The target was an XRE family transcriptional regulator from Gammaproteobacteria.

Target sequence: MHPADIKAALEKANSNQLEIARLCKVSDSCVNHIIYGRSTSRRIADVIAAKTGLPLSQLWPGRYEKTPRQAA

Starting nanobody, numbered sequentially: QVQLQESGGGLVQAGGSLRLSCTYSGQTENIFTMGWFRQAPGKERETVATIGLNNGYAQYADAVKGRFTISRDNAKDTVYLEMNSLKPEDTAVYYCASFSLNPGGTLKSNWGQGTQVTVSS

Folding the sequences together gives this model.
């Protein structure tokens, strides 16, 4: 998903990057990096997915889809 | 603790309709999103629909848009999934889930036991 579309999905869910940063207790730039796929955090990504109602695979194709090593 | 109870699943012919219900109870005041998810045999669990509990904003998977409607009754602490124009590919176990945050900002999710929906051709 394009980062602009992820931001728009947050706005449509009556949320935004600053709210995600506050809820997850991280900086706004940290959330911005996650949205743009410049870094990964399953903890933050899970909150964005729950807020927007979109799966991680739609938000960030291929970034969070690997099973945990122990599950294999 | 949040408890979730699904109901309304069953067997239906293609083109038919079902309404699923999910009643939630317990520590529910911090839930920000509820959703319906499904898992078919041999497949990974996938999102069907979600609804924001404070704003009522609903989102749908592309495969169900125009056929399924998610809704919430705040007075009854219940979320519904109205499923119309059902297809055999909608056959799955349907799960209700709730999403809230722990005080440390970690996602807290709770899942129901699931209800079987079977659509025959």
């Amino acid at each position: 998903m394009h980062p602009a579309d992820i931001k728009a999905a947050l706005e449509k869910a009556n949320s935004n990057q600053l709210e995600i940063a506050r809820l997850c207790k991280v900086s706004d730039s940290c959330v911005n990096h996650i949205i743009y796929g410049r870094s990964t955090s399953r903890r933050i990504a899970d909150v964005i997915a729950a807020k927007t109602g979109l799966p991680l695979s739609q938000l960030w194709p291929g970034r969070y889809e690997k099973t945990p090593r122990q599950a294999a | 603790q949040v408890q979730l109870q699904e109901s309304g699943g069953g067997l239906v012919q293609a083109g038919g309709s079902l309404r699923l219900s999910c009643t939630y109870s317990g520590q529910t005041e911090n839930i920000f999103t509820m959703g319906w998810f499904r898992q078919a045999p041999g497949k990974e669990r996938e999102t069907v629909a979600t609804i924001g509990l404070n704003n009522g904003y609903a989102q749908y998977a592309d495969a169900v848009k125009g056929r399924f409607t998610i809704s919430r009754d705040n007075a009854k602490d219940t979320v519904y999934l109205e499923m119309n124009s059902l297809k055999p590919e909608d056959t799955a176990v349907y799960y209700c889930a709730s999403f809230s945050l722990n005080p440390g900002g970690t996602l807290k999710s709770n899942w129901g036991q699931g209800t079987q929906v079977t659509v025959s051709s």

All structures and binding outcomes described here came from computation rather than experiment.

## Trial 1: Position 33

In simulations of the complex, the T33N variant was predicted to bind about as favorably as the starting design, which remained the current lead. Thr33, in the binder's CDR1, had only grazed target Ala50 and Lys51. Asparagine offers an amide for hydrogen bonding, but the variant could not be placed reliably enough to show whether it was used.

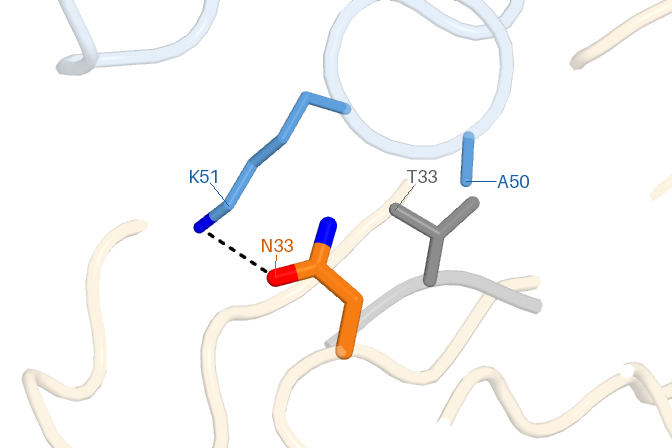
T33N beside target Ala50 and Lys51, with the old side chain gray, the new one orange and target residues blue. Each close-up shows one of several predicted models, with close polar atoms joined by dashes; the text counts only contacts that most of the models share.

## Trial 2: Positions 105 and 107

The G105M+L107P form was predicted to perform worse than the current lead. In CDR3, the backbone of Gly105 had hydrogen-bonded to target Arg43, while Leu107 lay against target Asp46 and Ala50. Methionine adds bulk and proline restricts the backbone, so either could have disturbed the loop, but the new binding geometry was uncertain.

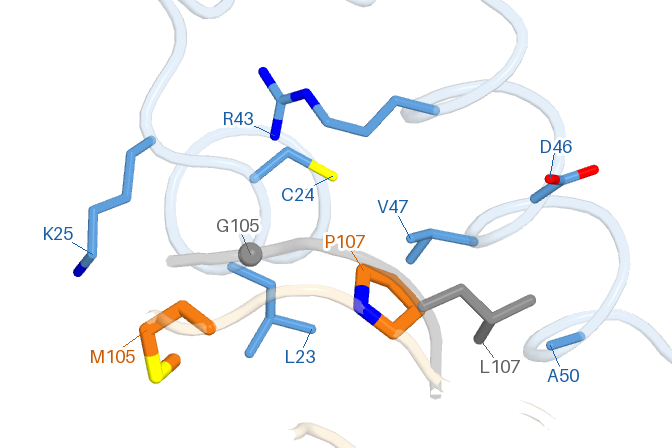
G105M+L107P laid onto the earlier pose, near target Arg43, Asp46 and Ala50.

## Trial 3: Positions 57 and 107

With Y57N+L107Y, the complex was expected to be less stable. The pair removed the CDR2 ring resting on target Ala13 and put a larger side chain where Leu107 met target Asp46 and Ala50. No dependable model emerged, and neither swap could be blamed alone.

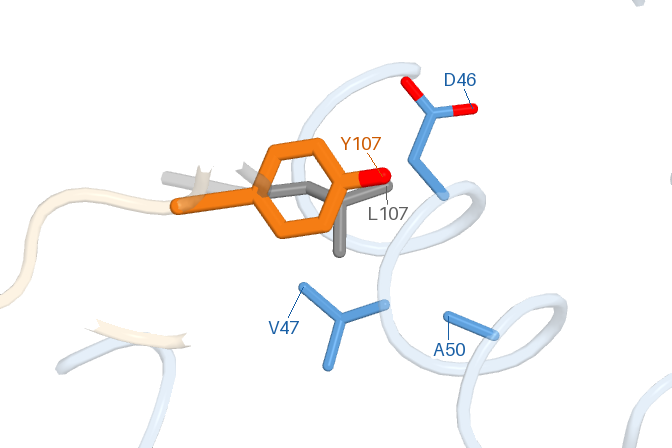
L107Y laid onto the earlier pose, beside target Asp46, Val47 and Ala50.

## Trial 4: Position 50

The T50E variant engaged the target less strongly than the current lead in the predictions. Binder Thr50, in CDR2, had brushed target Gly53. A longer, charged side chain may have been hard to accommodate beside that loop, although the variant's placement was too uncertain to tell.

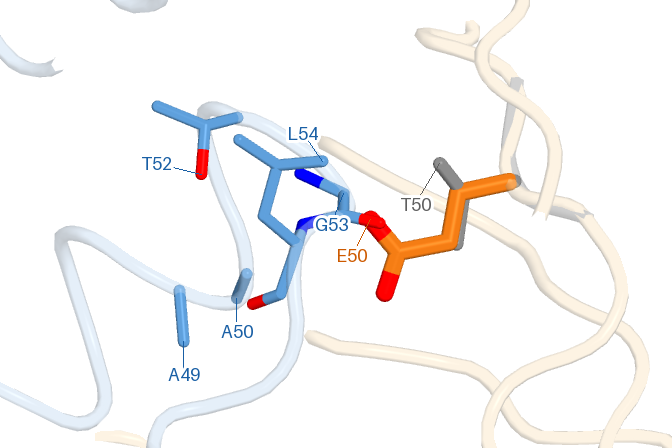
T50E laid onto the earlier pose, near target Thr52, Gly53 and Leu54.

## Trial 5: Positions 33 and 101

In simulations, the T33N+L101V variant was predicted to bind more favorably and became the current lead. Asn33 now hydrogen-bonded to the backbone of target Ala50. In CDR3, Val101 kept leucine's contact with target Leu23 and also met target Val47. Since T33N alone had made little difference, valine appeared to matter, either by itself or by letting the asparagine settle into place.

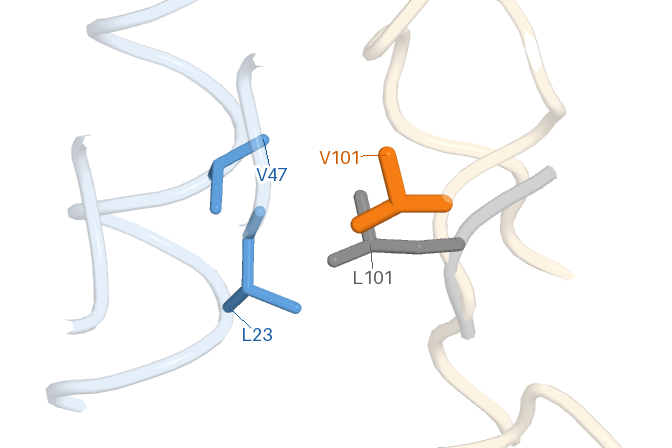
L101V beside target Leu23 and Val47.

## Trial 6: Position 107

The L107R form was predicted to perform far worse than the current lead. Arginine might seem a natural partner for target Asp46, but Leu107 had also covered the methyl group of target Ala50. Losing that nonpolar fit probably outweighed any charge attraction, though the model gave no trustworthy arrangement.

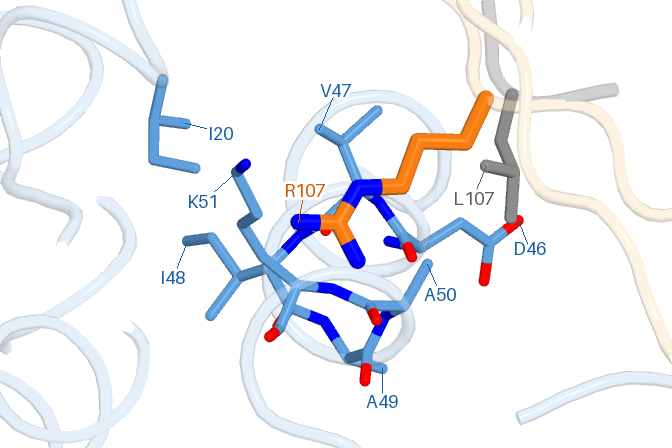
L107R laid onto the earlier pose, near target Asp46, Val47 and Ala50.

## Trial 7: Position 52

With G52T, the complex was expected to be far more stable, and the swap joined the current lead. Binder Gly52, in CDR2, had made no consistent contact. Threonine rested against target Ala13, and nearby binder Asn54 gained contact with target Asn14. A small, branched side chain apparently filled a vacant space and may have steadied the loop.

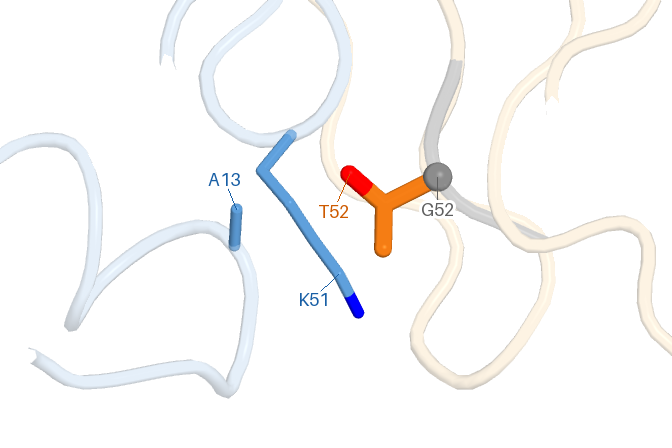
G52T near target Ala13 and Lys51, with the old binder laid onto the new pose.

## Trial 8: Position 107

The L107N variant engaged the target far less strongly than the current lead in the predictions, and its position was unresolved. Asparagine is close to leucine in size but polar. This suggested that the helical surface at target Asp46 and Ala50 needed nonpolar cover, with leucine's shape perhaps mattering too.

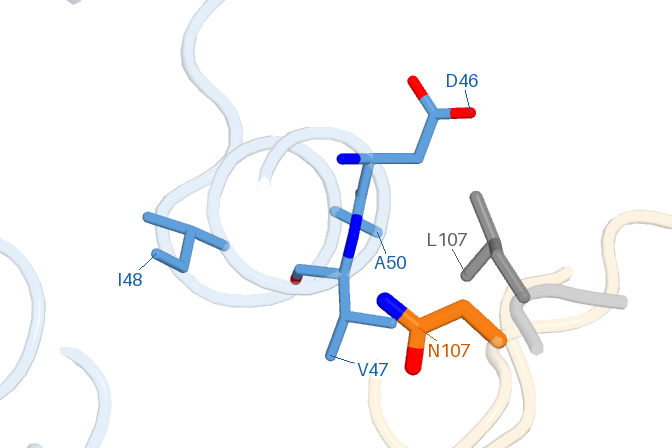
L107N laid onto the earlier pose, beside target Asp46, Val47 and Ala50.

## Trial 9: Positions 50 and 104

In simulations, the T50G+G104R variant was predicted to bind far less favorably than the current lead. Binder Thr50 by now lay against target Gly53, and glycine gave up that contact. Arg104, in CDR3, only skimmed target Arg43, as glycine had. Binder Thr52 and Asn54 also lost touch with target Ala13 and Asn14. A loosened CDR2 was plausible, but so was repulsion between the arginines.

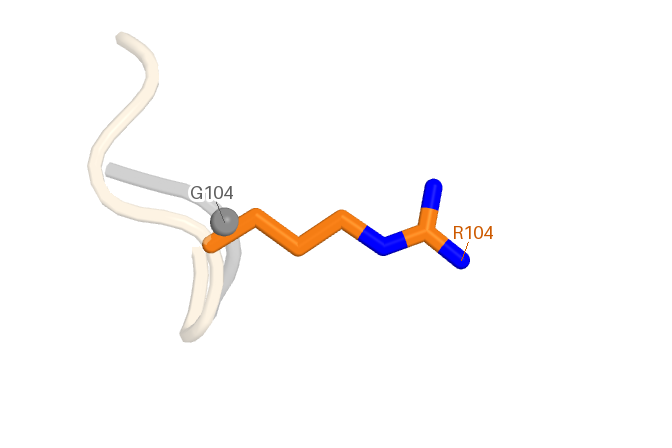
G104R, with no target residue close enough to be drawn.

## Trial 10: Position 103

The P103G form was predicted to perform on a par with the current lead and was not kept. The backbone of Pro103, in CDR3, had hydrogen-bonded to target Lys25, whereas glycine made only glancing contact. That bond, and proline's rigidity, therefore seemed to contribute little.

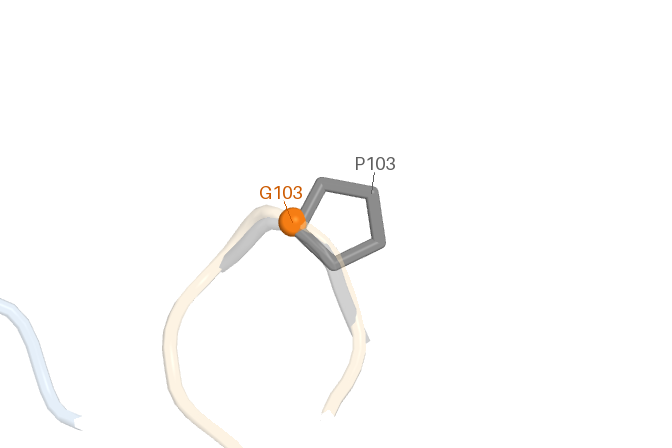
P103G, with no target residue near enough to appear.

## Trial 11: Positions 101 and 105

With V101F+G105W, the complex was expected to be far less stable. Val101 had fitted against target Leu23 and Val47, and Gly105 had bonded through its backbone to target Arg43. Two large rings probably crowded this close approach, but without a reliable structure their effects could not be separated.

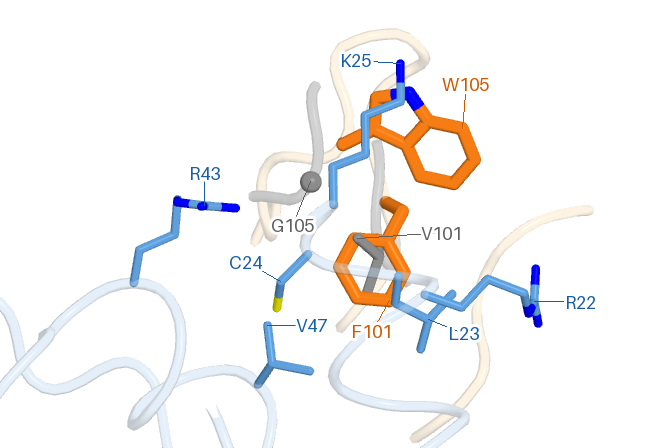
V101F+G105W near target Leu23, Lys25, Arg43 and Val47.

## Trial 12: Position 101

The V101L variant, which restored the original residue, engaged the target less strongly than the current lead in the predictions. Leucine reached target Leu23 and Val47 just as valine had, but binder Thr106 lost contact with target Arg43. This isolated valine's benefit and suggested that its shorter side chain let the rest of CDR3 sit better.

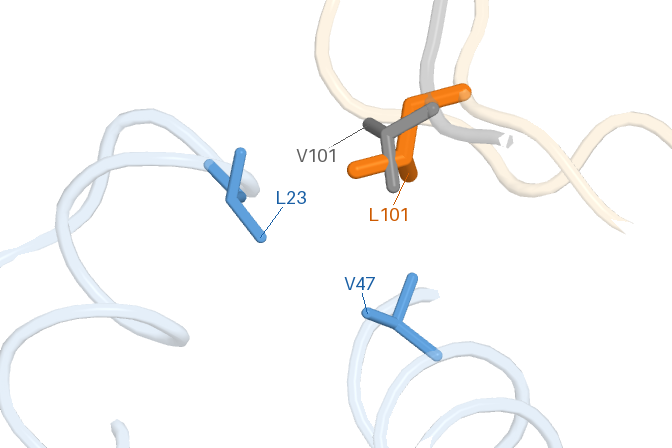
V101L beside target Leu23 and Val47.

## Trial 13: Positions 50 and 57

In simulations, the T50R+Y57I variant was predicted to bind far less favorably than the current lead. Arg50 kept contact with target Gly53 and hydrogen-bonded to the backbones of target Ala50, Lys51 and Ala72. Ile57 met target Asn14, whereas tyrosine had covered target Lys12 and Ala13.

The binder also moved, and its Thr52, Asn54 and Asn55 lost their respective contacts with target Ala13, Asn14 and the Lys12 backbone. The new hydrogen bonds apparently could not repay the disruption of CDR2.

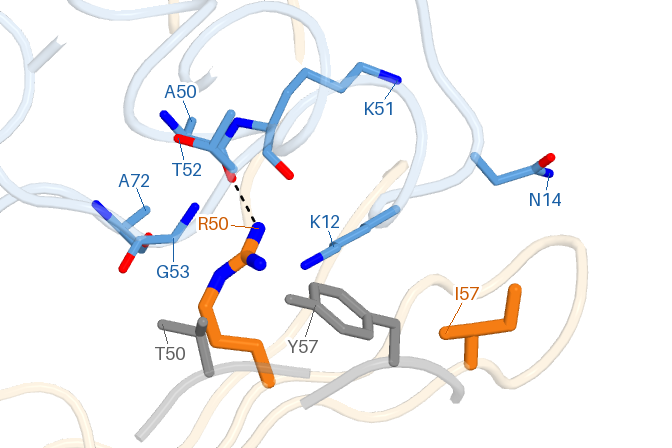
T50R+Y57I among target Lys12, Asn14, Ala50, Lys51, Gly53 and Ala72.

## Trial 14: Positions 32 and 57

The F32V+Y57F form was predicted to perform far worse than the current lead. Phe32, in CDR1, had spanned target Ala50 and Lys51, but valine reached only Lys51. Phe57, lacking tyrosine's hydroxyl, kept target Lys12 and lost Ala13. Although binder Asn33 gained packing against target Ala50, both swapped positions covered less surface, and either could explain the decline.

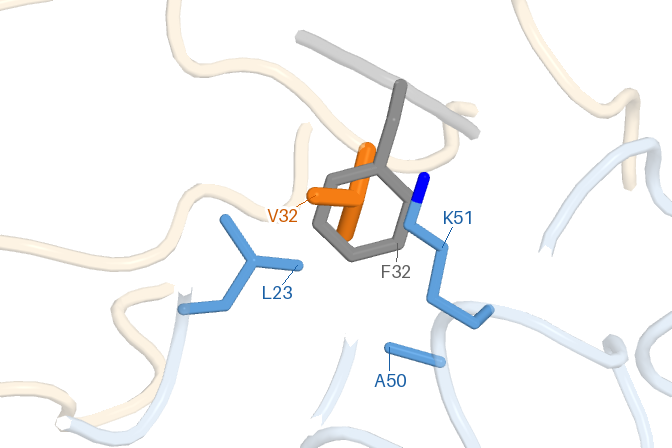
F32V near target Leu23, Ala50 and Lys51.

## Trial 15: Position 57

With Y57H, the complex was expected to be less stable. Histidine still touched target Ala13 and traded tyrosine's packing against target Lys12 for a hydrogen bond to its backbone. Binder Thr47 gained a bond to the backbone of target Gly53, and binder Gln59 reached target Ala13. However, binder Thr52, Asn54 and Asn55 lost their holds on target Ala13, Asn14 and Lys12, suggesting that tyrosine helped position its neighbors.

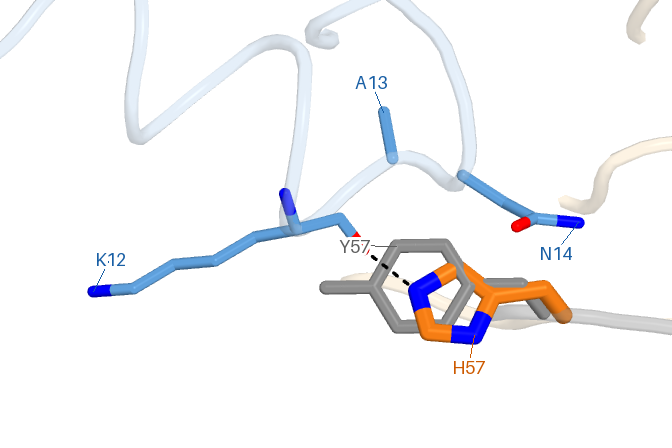
Y57H near target Lys12, Ala13 and Asn14, with the old binder laid onto the new pose.

## Trial 16: Position 32

The F32L variant engaged the target less strongly than the current lead in the predictions. Leucine touched target Leu23 instead of Ala50 and Lys51. Binder Asn33 and Gln59 gained contact with target Ala50 and Leu54, respectively, while binder Asn54 lost target Asn14. Hydrophobicity alone seemed insufficient, with the flat ring better suited to lying along the helix.

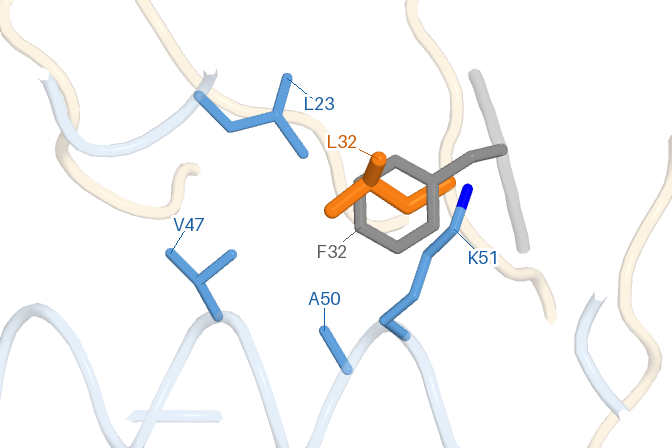
F32L among target Leu23, Val47, Ala50 and Lys51.

## Trial 17: Position 52

In simulations, the T52W variant was predicted to bind far less favorably than the current lead. Tryptophan kept threonine's contact with target Ala13, hydrogen-bonded to its backbone and reached target Lys51. Yet binder Asn54 lost target Asn14, and binder Asn55 lost its bond to the target Lys12 backbone. The space that suited threonine was probably too small to take an indole ring without displacing the loop.

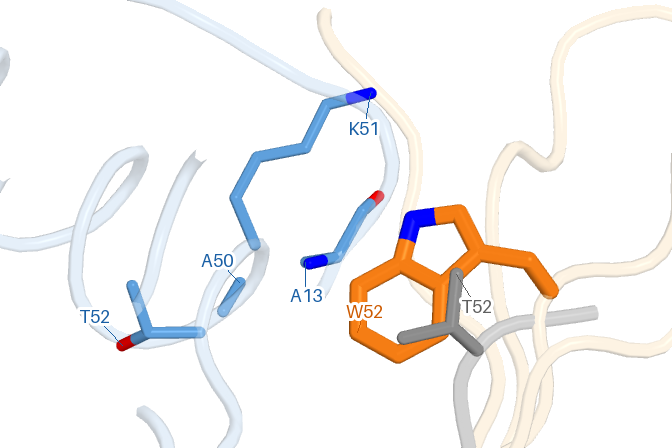
T52W near target Ala13, Ala50, Lys51 and Thr52.

## Trial 18: Position 109

The S109T form was predicted to perform better and became the current lead. Neither serine nor threonine at this CDR3 position touched the target consistently, so the contacts did not explain the gain. Threonine's branching may have favored a useful loop shape.

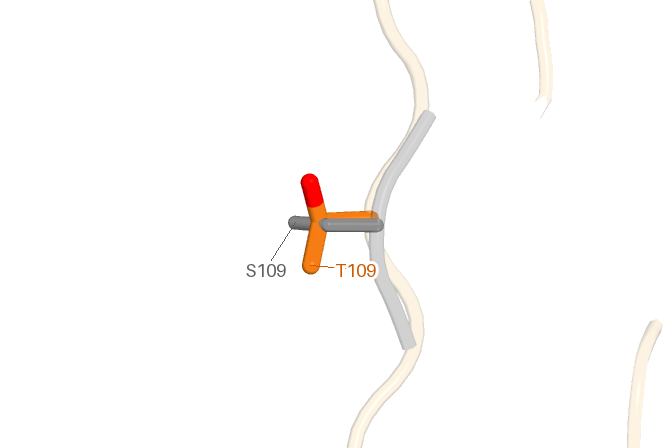
S109T, with no target residue within drawing distance.

## Trial 19: Position 33

With N33L, the complex was expected to be far less stable. Asn33 had been hydrogen-bonding to the backbones of target Ala50 and Lys51, while leucine could only rest against Ala50. The binder moved, its Phe32 lost target Ala50 and its Asn54 lost target Asn14. A new bond from binder Tyr57 to the target Lys12 backbone and a contact between binder Gln59 and target Ala13 did not compensate. The amide had probably anchored CDR1 near the end of the helix.

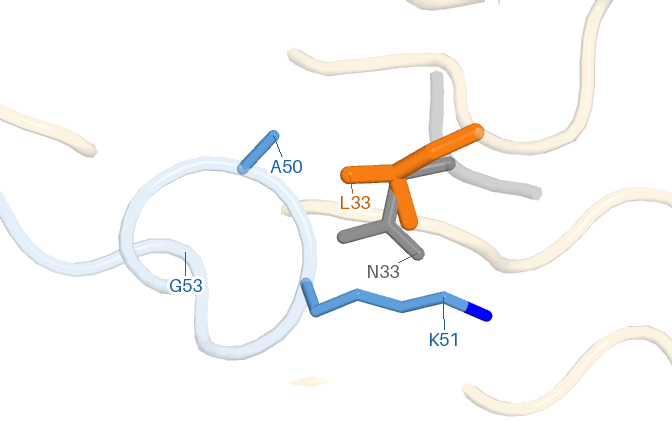
N33L near target Ala50, Lys51 and Gly53.

## The resulting design

The best design carried T33N+G52T+L101V+S109T. It was predicted to bind far better than the starting nanobody, with a confidently modelled interface.

Final sequence: QVQLQESGGGLVQAGGSLRLSCTYSGQTENIFNMGWFRQAPGKERETVATITLNNGYAQYADAVKGRFTISRDNAKDTVYLEMNSLKPEDTAVYYCASFSVNPGGTLKTNWGQGTQVTVSS

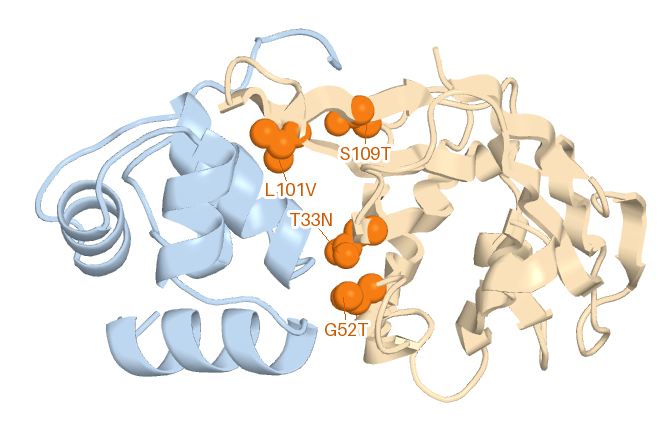
The final complex, with the target pale blue, the binder pale orange and side chains that differ from the start as orange spheres.

## What the predictions favored

Along the target helix bearing Asp46, Ala50 and Lys51, the predictions favored nonpolar cover from binder Phe32, Phe99 and Leu107, with binder Asn33 bonding to the backbone. Compact Val101 suited target Leu23 and Val47, while binder Gly105 and Thr106 held target Arg43. Threonine was preferred to serine at binder position 109, for reasons that remained unclear.

At target Lys12, Ala13 and Asn14, they favored a small, branched residue at binder position 52 and tyrosine at 57, with Asn54 and Asn55 supplying hydrogen bonds. Binder Gln59 bonded to the backbone of target Thr52, and no variant that replaced binder Thr50 matched the lead of its time.

The binder changes to avoid were polar or charged residues at 107, leucine at 33, loss of the ring at 32, and extra bulk at 52 or 101. Bulk at 105 was also suspect, though tested only in pairs. Above all, the predictions favored preserving the existing CDR2 contacts over adding hydrogen bonds at their expense.